Shaping a Minibinder Against a MarR Family Regulator

The starting design was an 80-residue minibinder that laid its first and fourth helices against a mostly helical surface of a MarR family transcriptional regulator from Methanomicrobia. All structures and binding effects described here were predicted by computation, not observed in experiments.

Target sequence: MNEEETPIQWIEDIDKIAALISFTYRSVQKHFAKELAPYHIGWGHFSILMSLYCQEGRSQDSLAQSRGFDKTMIAKSILKLEKEGIVYRITDPEDKRIKRLYLTEKGRKLKPEMRKIGFEMNSLLLKGFDSDELPSAIEIVRKIALNAAQL

Starting design: SKLSPAGKKLYNYVAFMVGQMGDEDALKDPEFRKKFDELYEELKEKIKDADEMSKEEQEKIAEEYLKKFLELLLEWYKNQ

In silico complex, binder last:
Amino acid sequence: MNEEETPIQWIEDIDKIAALISFTYRSVQKHFAKELAPYHIGWGHFSILMSLYCQEGRSQDSLAQSRGFDKTMIAKSILKLEKEGIVYRITDPEDKRIKRLYLTEKGRKLKPEMRKIGFEMNSLLLKGFDSDELPSAIEIVRKIALNAAQL
Amino acid sequence: SKLSPAGKKLYNYVAFMVGQMGDEDALKDPEFRKKFDELYEELKEKIKDADEMSKEEQEKIAEEYLKKFLELLLEWYKNQ
């Protein structure tokens, strides 16, 4: 026998990777629902705002791709943000079918509170890690997210 | 490094988390940068003896300084 076989390890259903991701998502969604309620937005709208605080003028399709939205979800989310007076859209001067998103004054004024909410979430999720573990943990989650993006 | 092994880990944890909150425009502001650097120096002094601290004490210090860094950033936003 020239190769060692990896033994089969049985793990409980709650500890399987898909179950862990599902639990994490629901827990984070509950937290954001509480924190974002005063602003009349949800986690999806928050995600769009975080992208715009980094770079305004993102196209609707670009935001959908980078944030994991399908086309219907991104359109509804942007419509909600427009209705709340947080963002507006401009038709791209080079291509009339492209809409680019920008922050209103109200949207810009939300940045400190949104950054605070996002930072506090990240702090809670990463509590108790050794600093040596942090780059690897981020890379592992990133690889999982990239695989998920191919579904 | 001048920090103990536990001090180095605690410092790096806080530095990593502060990087997660980062705002490039704030870091370009000299007045903010000065206060930002002063907080790091304060943190280093506070954790000199981290190897003699319990894990609970180390976590409390990390939470304290993450709050201080966040408050510094939020104050900067108010003055923009």

Residues numbered above 110 belong to the target, and the rest to the binder. On the first helix, Tyr13 and Phe16 rested on Leu134, Met17 on Leu126, and Met21 on Phe119. On the fourth, Leu66, Leu70, Leu74 and Tyr77 lined the stretch from Phe119 back to Lys111. Salt bridges joined Lys9 to Asp132, Asp23 to Lys111, and Glu63 to Lys127.

The first round put lysine in place of Tyr13, phenylalanine in place of Met21 and leucine in place of Tyr77. The variant was inferior by the score. It could not be placed reliably on the target, leaving the cause unclear, though Tyr13 had supplied both packing and a hydrogen bond to the Leu126 backbone.

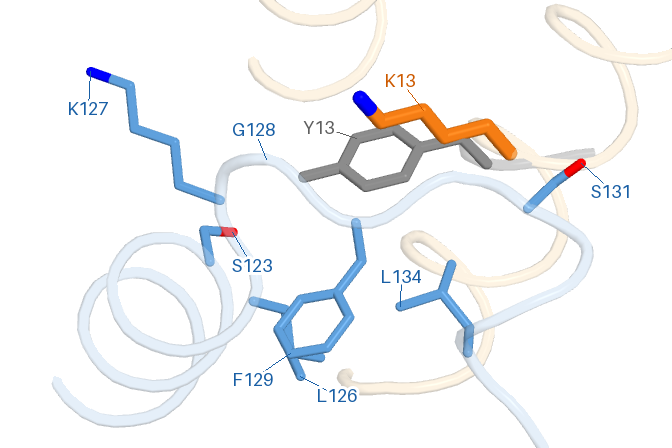
Lysine in place of Tyr13 near Leu126 and Leu134, with the old side chain gray, the new one orange and target residues blue. Throughout, dashed lines are the polar contacts of just the one model drawn; the description keeps to bonds found in a majority of the models.

Round two tried leucine in place of Asn12, aspartate in place of Met17 and glutamate in place of Leu70. These mutations were expected to hurt badly. No dependable pose emerged. Asn12 had only grazed Ser131, but the other two residues had covered Leu126 and Phe119, where burying carboxylates would probably be costly.

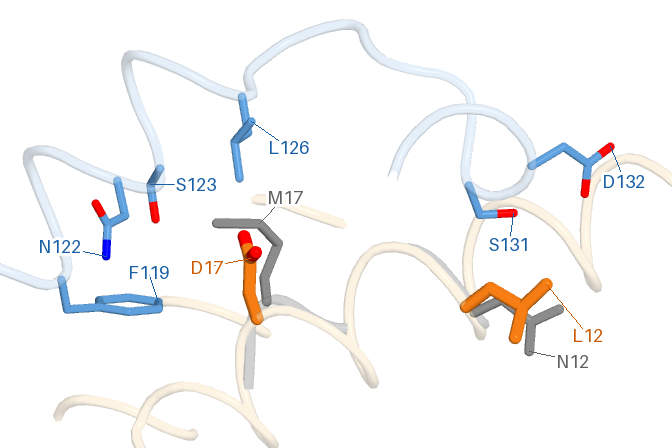
Aspartate in place of Met17 and leucine in place of Asn12, overlaid on the earlier pose near Leu126 and Ser131.

Round three brought tyrosine in place of Gln20 and leucine in place of Tyr77. The pair was expected to help, and became part of the working design. Whereas the glutamine had scarcely reached Asn122, the aromatic ring packed against Ile138. Leu77 kept Pro112 and exchanged Lys111 for Arg115, while Phe16 gained Pro135 and Lys9 paired with Asp130. Added nonpolar packing may have outweighed the lost Asp23–Lys111 salt bridge.

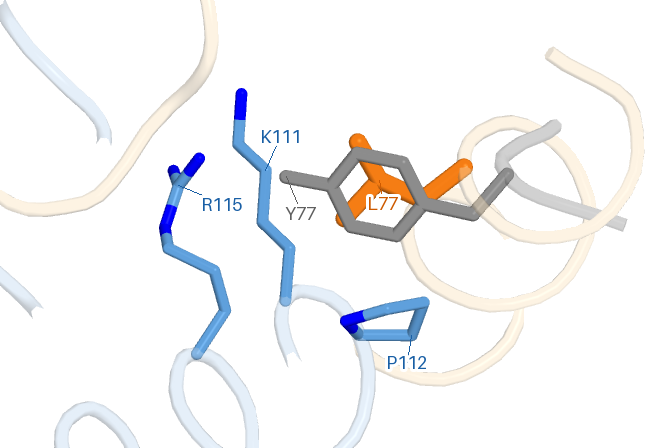
Leucine in place of Tyr77 beside Lys111, Pro112 and Arg115.

In round four came lysine in place of Tyr13 and glutamate in place of Leu66. By the score, the result was inferior to the working design. Lys13 hydrogen-bonded to the backbone of Phe129 instead of Leu126 and no longer packed on Phe129. Glu66 gained a hydrogen bond to Ser123 but held a charge beside Phe119. Polar contacts seemed a poor exchange for hydrophobic cover.

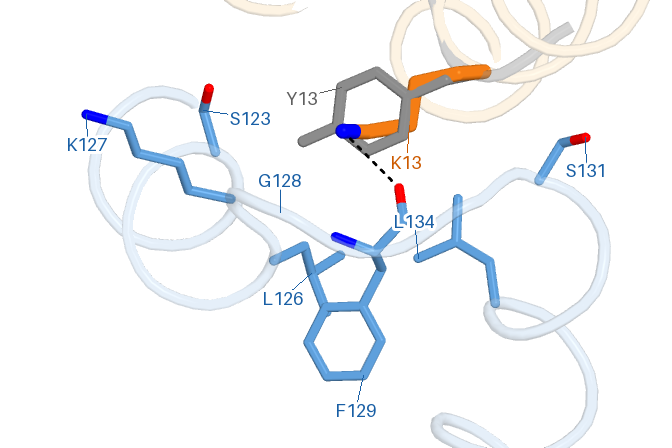
Lysine in place of Tyr13 among Leu126, Phe129 and Leu134.

Round five combined leucine in place of Gly22, valine in place of Leu74 and tyrosine in place of Leu77. This was expected to hurt. Although Tyr77 formed a hydrogen bond to Arg115, that arginine lost its bonds to the backbone at position 22 and to Asp23, and Val74 fell short of Lys116. The binder's loop may have needed glycine's flexibility to engage the arginine.

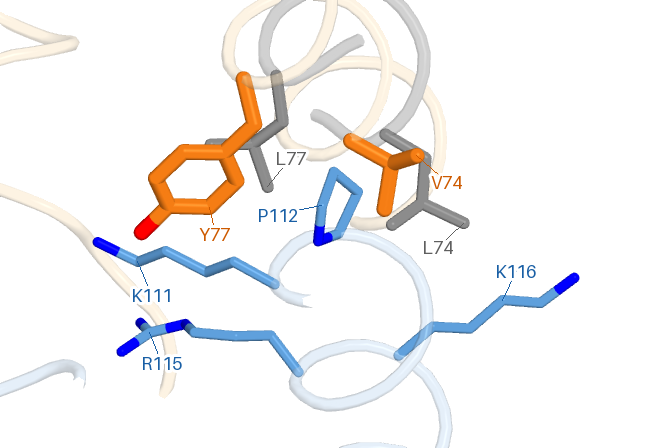
Tyrosine in place of Leu77 and valine in place of Leu74 near Pro112, Arg115 and Lys116.

With histidine in place of Tyr13, leucine in place of Phe16 and aspartate in place of Glu59, round six was far inferior by the score. Its pose was uncertain. Glu59 had been peripheral, so the likelier cause was shrinking the two aromatic residues that covered Phe129, Leu134, Pro135 and Ile138.

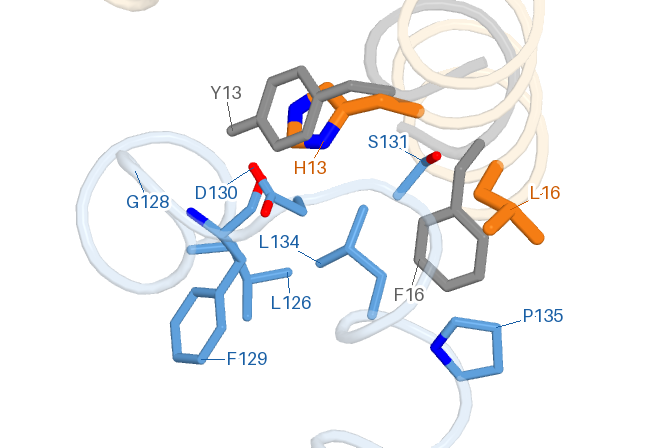
Histidine in place of Tyr13 and leucine in place of Phe16 near Phe129, Leu134 and Pro135.

Round seven introduced valine in place of Asp23, aspartate in place of Glu59 and glycine in place of Leu66. The set was expected to hurt considerably. None of the new residues held a stable contact. The salt bridges from Asp23 to Arg115 and Glu63 to Lys127 disappeared, and glycine offered Phe119 no side chain while possibly loosening the binder's helix.

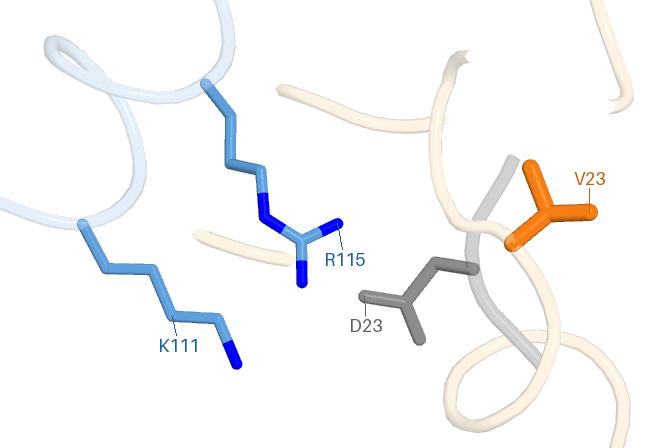
Valine in place of Asp23 beside Lys111 and Arg115.

Lysine in place of Tyr13 and methionine in place of Leu70 made up round eight. The score rated this variant inferior. Met70 kept leucine's partners, Lys116, Phe119 and Glu120, whereas Lys13 gave up packing on Phe129 and Leu134 and lay against Ser131. That suggested the missing tyrosine was the larger problem.

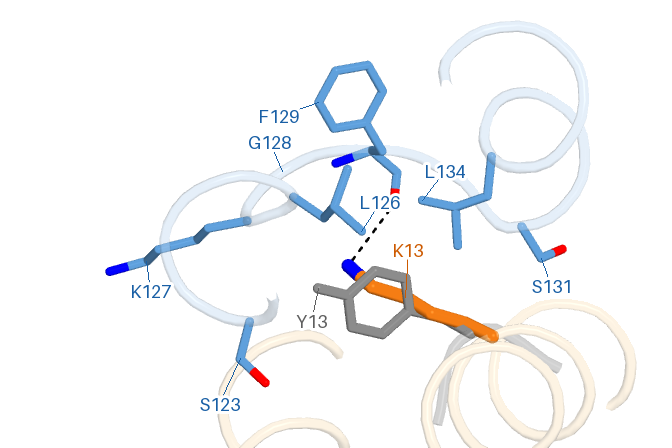
Lysine in place of Tyr13 near Phe129, Ser131 and Leu134.

Round nine used proline in place of Phe16 and tyrosine in place of Leu74. Together they were expected to hurt severely. The model found no convincing pose. Proline removed the ring from the Leu134 patch and could have distorted the first helix, while tyrosine may have crowded Pro112 and Lys116.

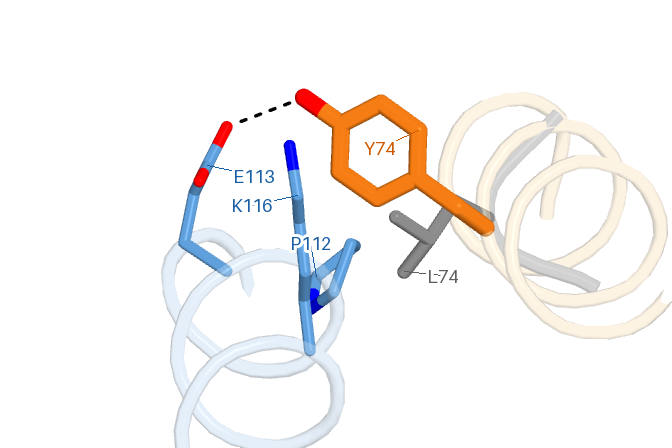
Tyrosine in place of Leu74 near Pro112, Glu113 and Lys116.

For round ten, the mutations were glutamate in place of Asp23, lysine in place of Glu63 and serine in place of Leu77. The outcome was much inferior by the score. Glu23 retained the charge but not the salt bridge to Arg115, suggesting that length mattered too. Lys63 put a like charge where glutamate had paired with Lys127, and the small Ser77 touched Pro112 but missed Arg115.

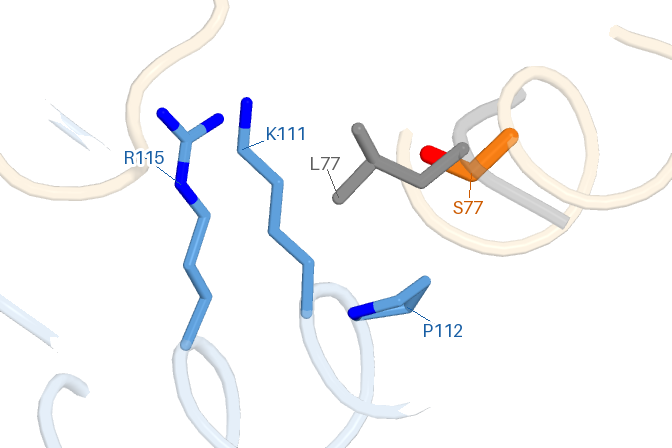
Serine in place of Leu77 beside Pro112 and Arg115.

Round eleven joined phenylalanine in place of Met21, methionine in place of Leu70 and valine in place of Leu74. Superior by the score, this variant became the working design. Phe21 kept Phe119 and Asn122 and extended to Leu126, though the backbone hydrogen bond from that position to Arg115 was lost, as was the Lys9–Asp130 salt bridge. Met70 and Val74 retained their predecessors' partners, making the ring a plausible but unproven source of the gain.

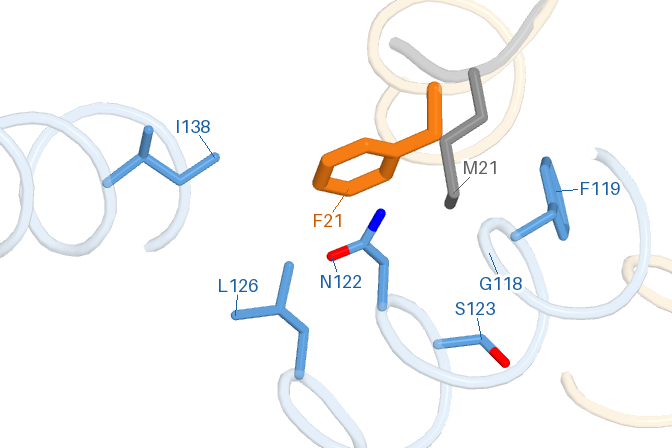
Phenylalanine in place of Met21 among Phe119, Asn122 and Leu126.

Round twelve tested histidine in place of Met17 and tryptophan in place of Asp23. These were expected to hurt greatly. The binder had no trustworthy placement. A polar ring may have suited Leu126 poorly, and tryptophan could not replace the charge that had paired with Arg115.

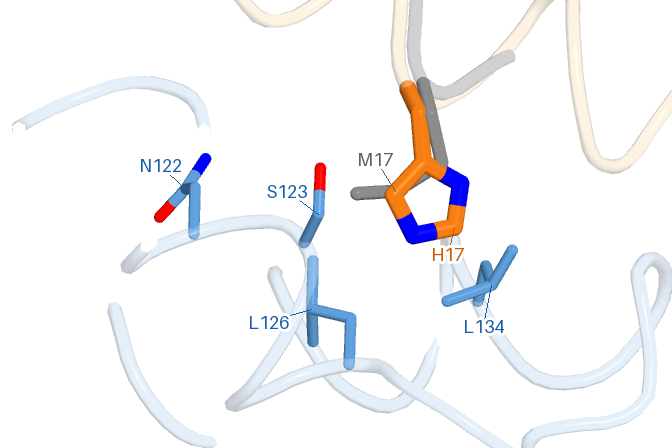
Histidine in place of Met17 near Ser123 and Leu126.

Tryptophan in place of Met17 and leucine in place of Val18 followed in round thirteen. The score judged the pair markedly inferior. Trp17 spread beyond Ser123 and Leu126 to Phe119, Asn122 and Leu134, while Leu18 lost valine's faint touch on Phe119. Meanwhile Leu126 lost both its hydrogen bond from Tyr13 and its packing with Phe21. The bulky indole apparently reached more of the target by displacing its neighbors.

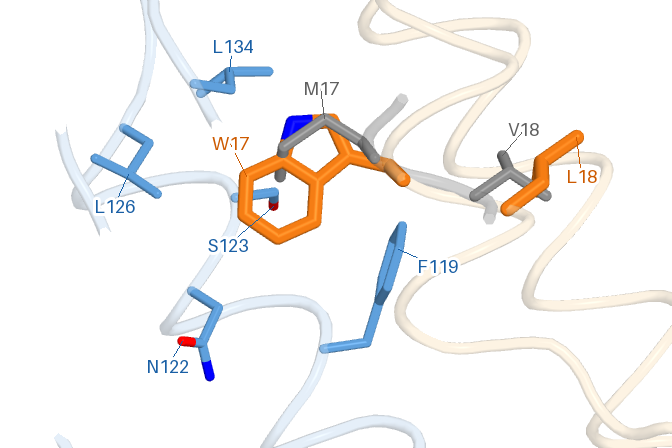
Tryptophan in place of Met17 and leucine in place of Val18 near Phe119, Leu126 and Leu134.

Round fourteen carried methionine in place of Phe16, glutamine in place of Asp23 and serine in place of Glu63. The combination was expected to hurt. Met16 stayed on Leu134 and Pro135 but traded Ile138 for Ser131, and the two neutral polar residues abandoned the salt bridges to Arg115 and Lys127. Any of these losses could have contributed.

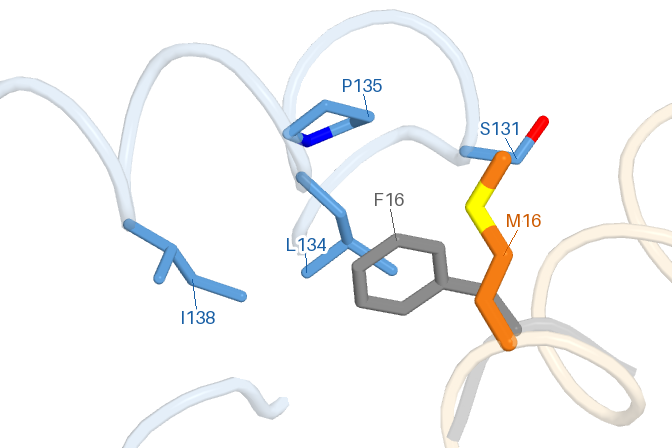
Methionine in place of Phe16 beside Leu134, Pro135 and Ile138.

In round fifteen, the binder received isoleucine in place of Met70, leucine in place of Val74 and asparagine in place of Lys78. It came out inferior by the score. Ile70 no longer reached Glu120, Leu74 lost Lys116, and Asn78 remained on Pro112. Since leucine at 74 had reached Lys116 in earlier designs, the fit probably depended on neighboring side chains as well as size.

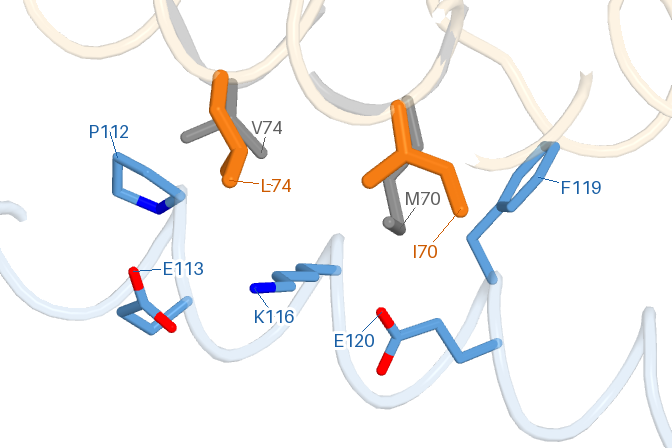
Isoleucine in place of Met70 and leucine in place of Val74 near Lys116, Phe119 and Glu120.

Round sixteen paired phenylalanine in place of Tyr40 with leucine in place of Met70. The mutations were expected to help, and both were kept. Position 40, on the third helix, had no lasting target contact before or after, and Leu70 had the same partners as methionine. The binder's Phe69 newly packed on Phe119, perhaps through a small internal rearrangement, but the contacts did not show which mutation was responsible.

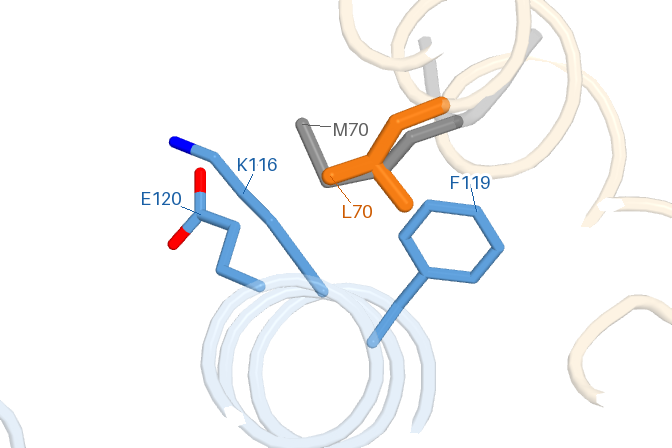
Leucine in place of Met70 beside Lys116, Phe119 and Glu120.

This last working design was the best overall, far superior to the start by the score, with a confidently predicted interface. It differed from the start by Tyr20, Phe21, Phe40, Val74 and Leu77, and its Tyr20 also hydrogen-bonded to Arg142.

Final design: SKLSPAGKKLYNYVAFMVGYFGDEDALKDPEFRKKFDELFEELKEKIKDADEMSKEEQEKIAEEYLKKFLELLVEWLKNQ

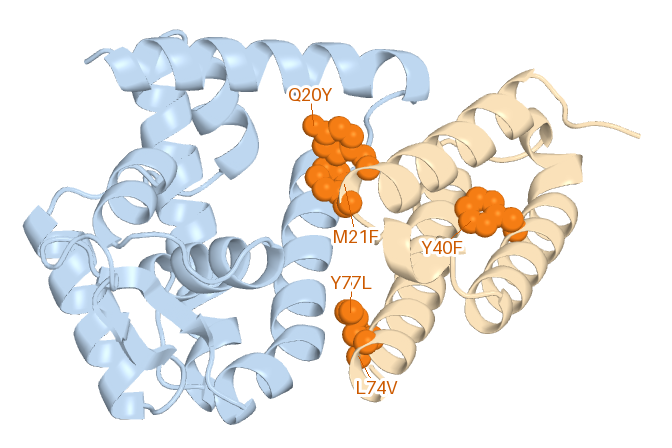
The whole final complex, with the target pale blue, the binder pale orange and side chains that differ from the start as orange spheres.

The predictions favored broad hydrophobic cover of this target, although no mutation was tested alone. On the first helix, that meant aromatic residues at 13, 16, 20 and 21 against Phe119, Leu126, Leu134 and Ile138, with tyrosine at 13 also bonding to the target's backbone and a flexible methionine at 17. On the fourth, it meant Leu66, Phe69 and Leu70 around Phe119, and modest aliphatic residues at 74 and 77 near Lys116 and Pro112. At the edges, the predictions preferred Gly22 and Asp23 facing Arg115, and Glu63 facing Lys127. They disfavored designs with charges on the nonpolar patches, proline or glycine at helical contact positions, oversized rings at 17 or 74, or the loss of those acidic partners.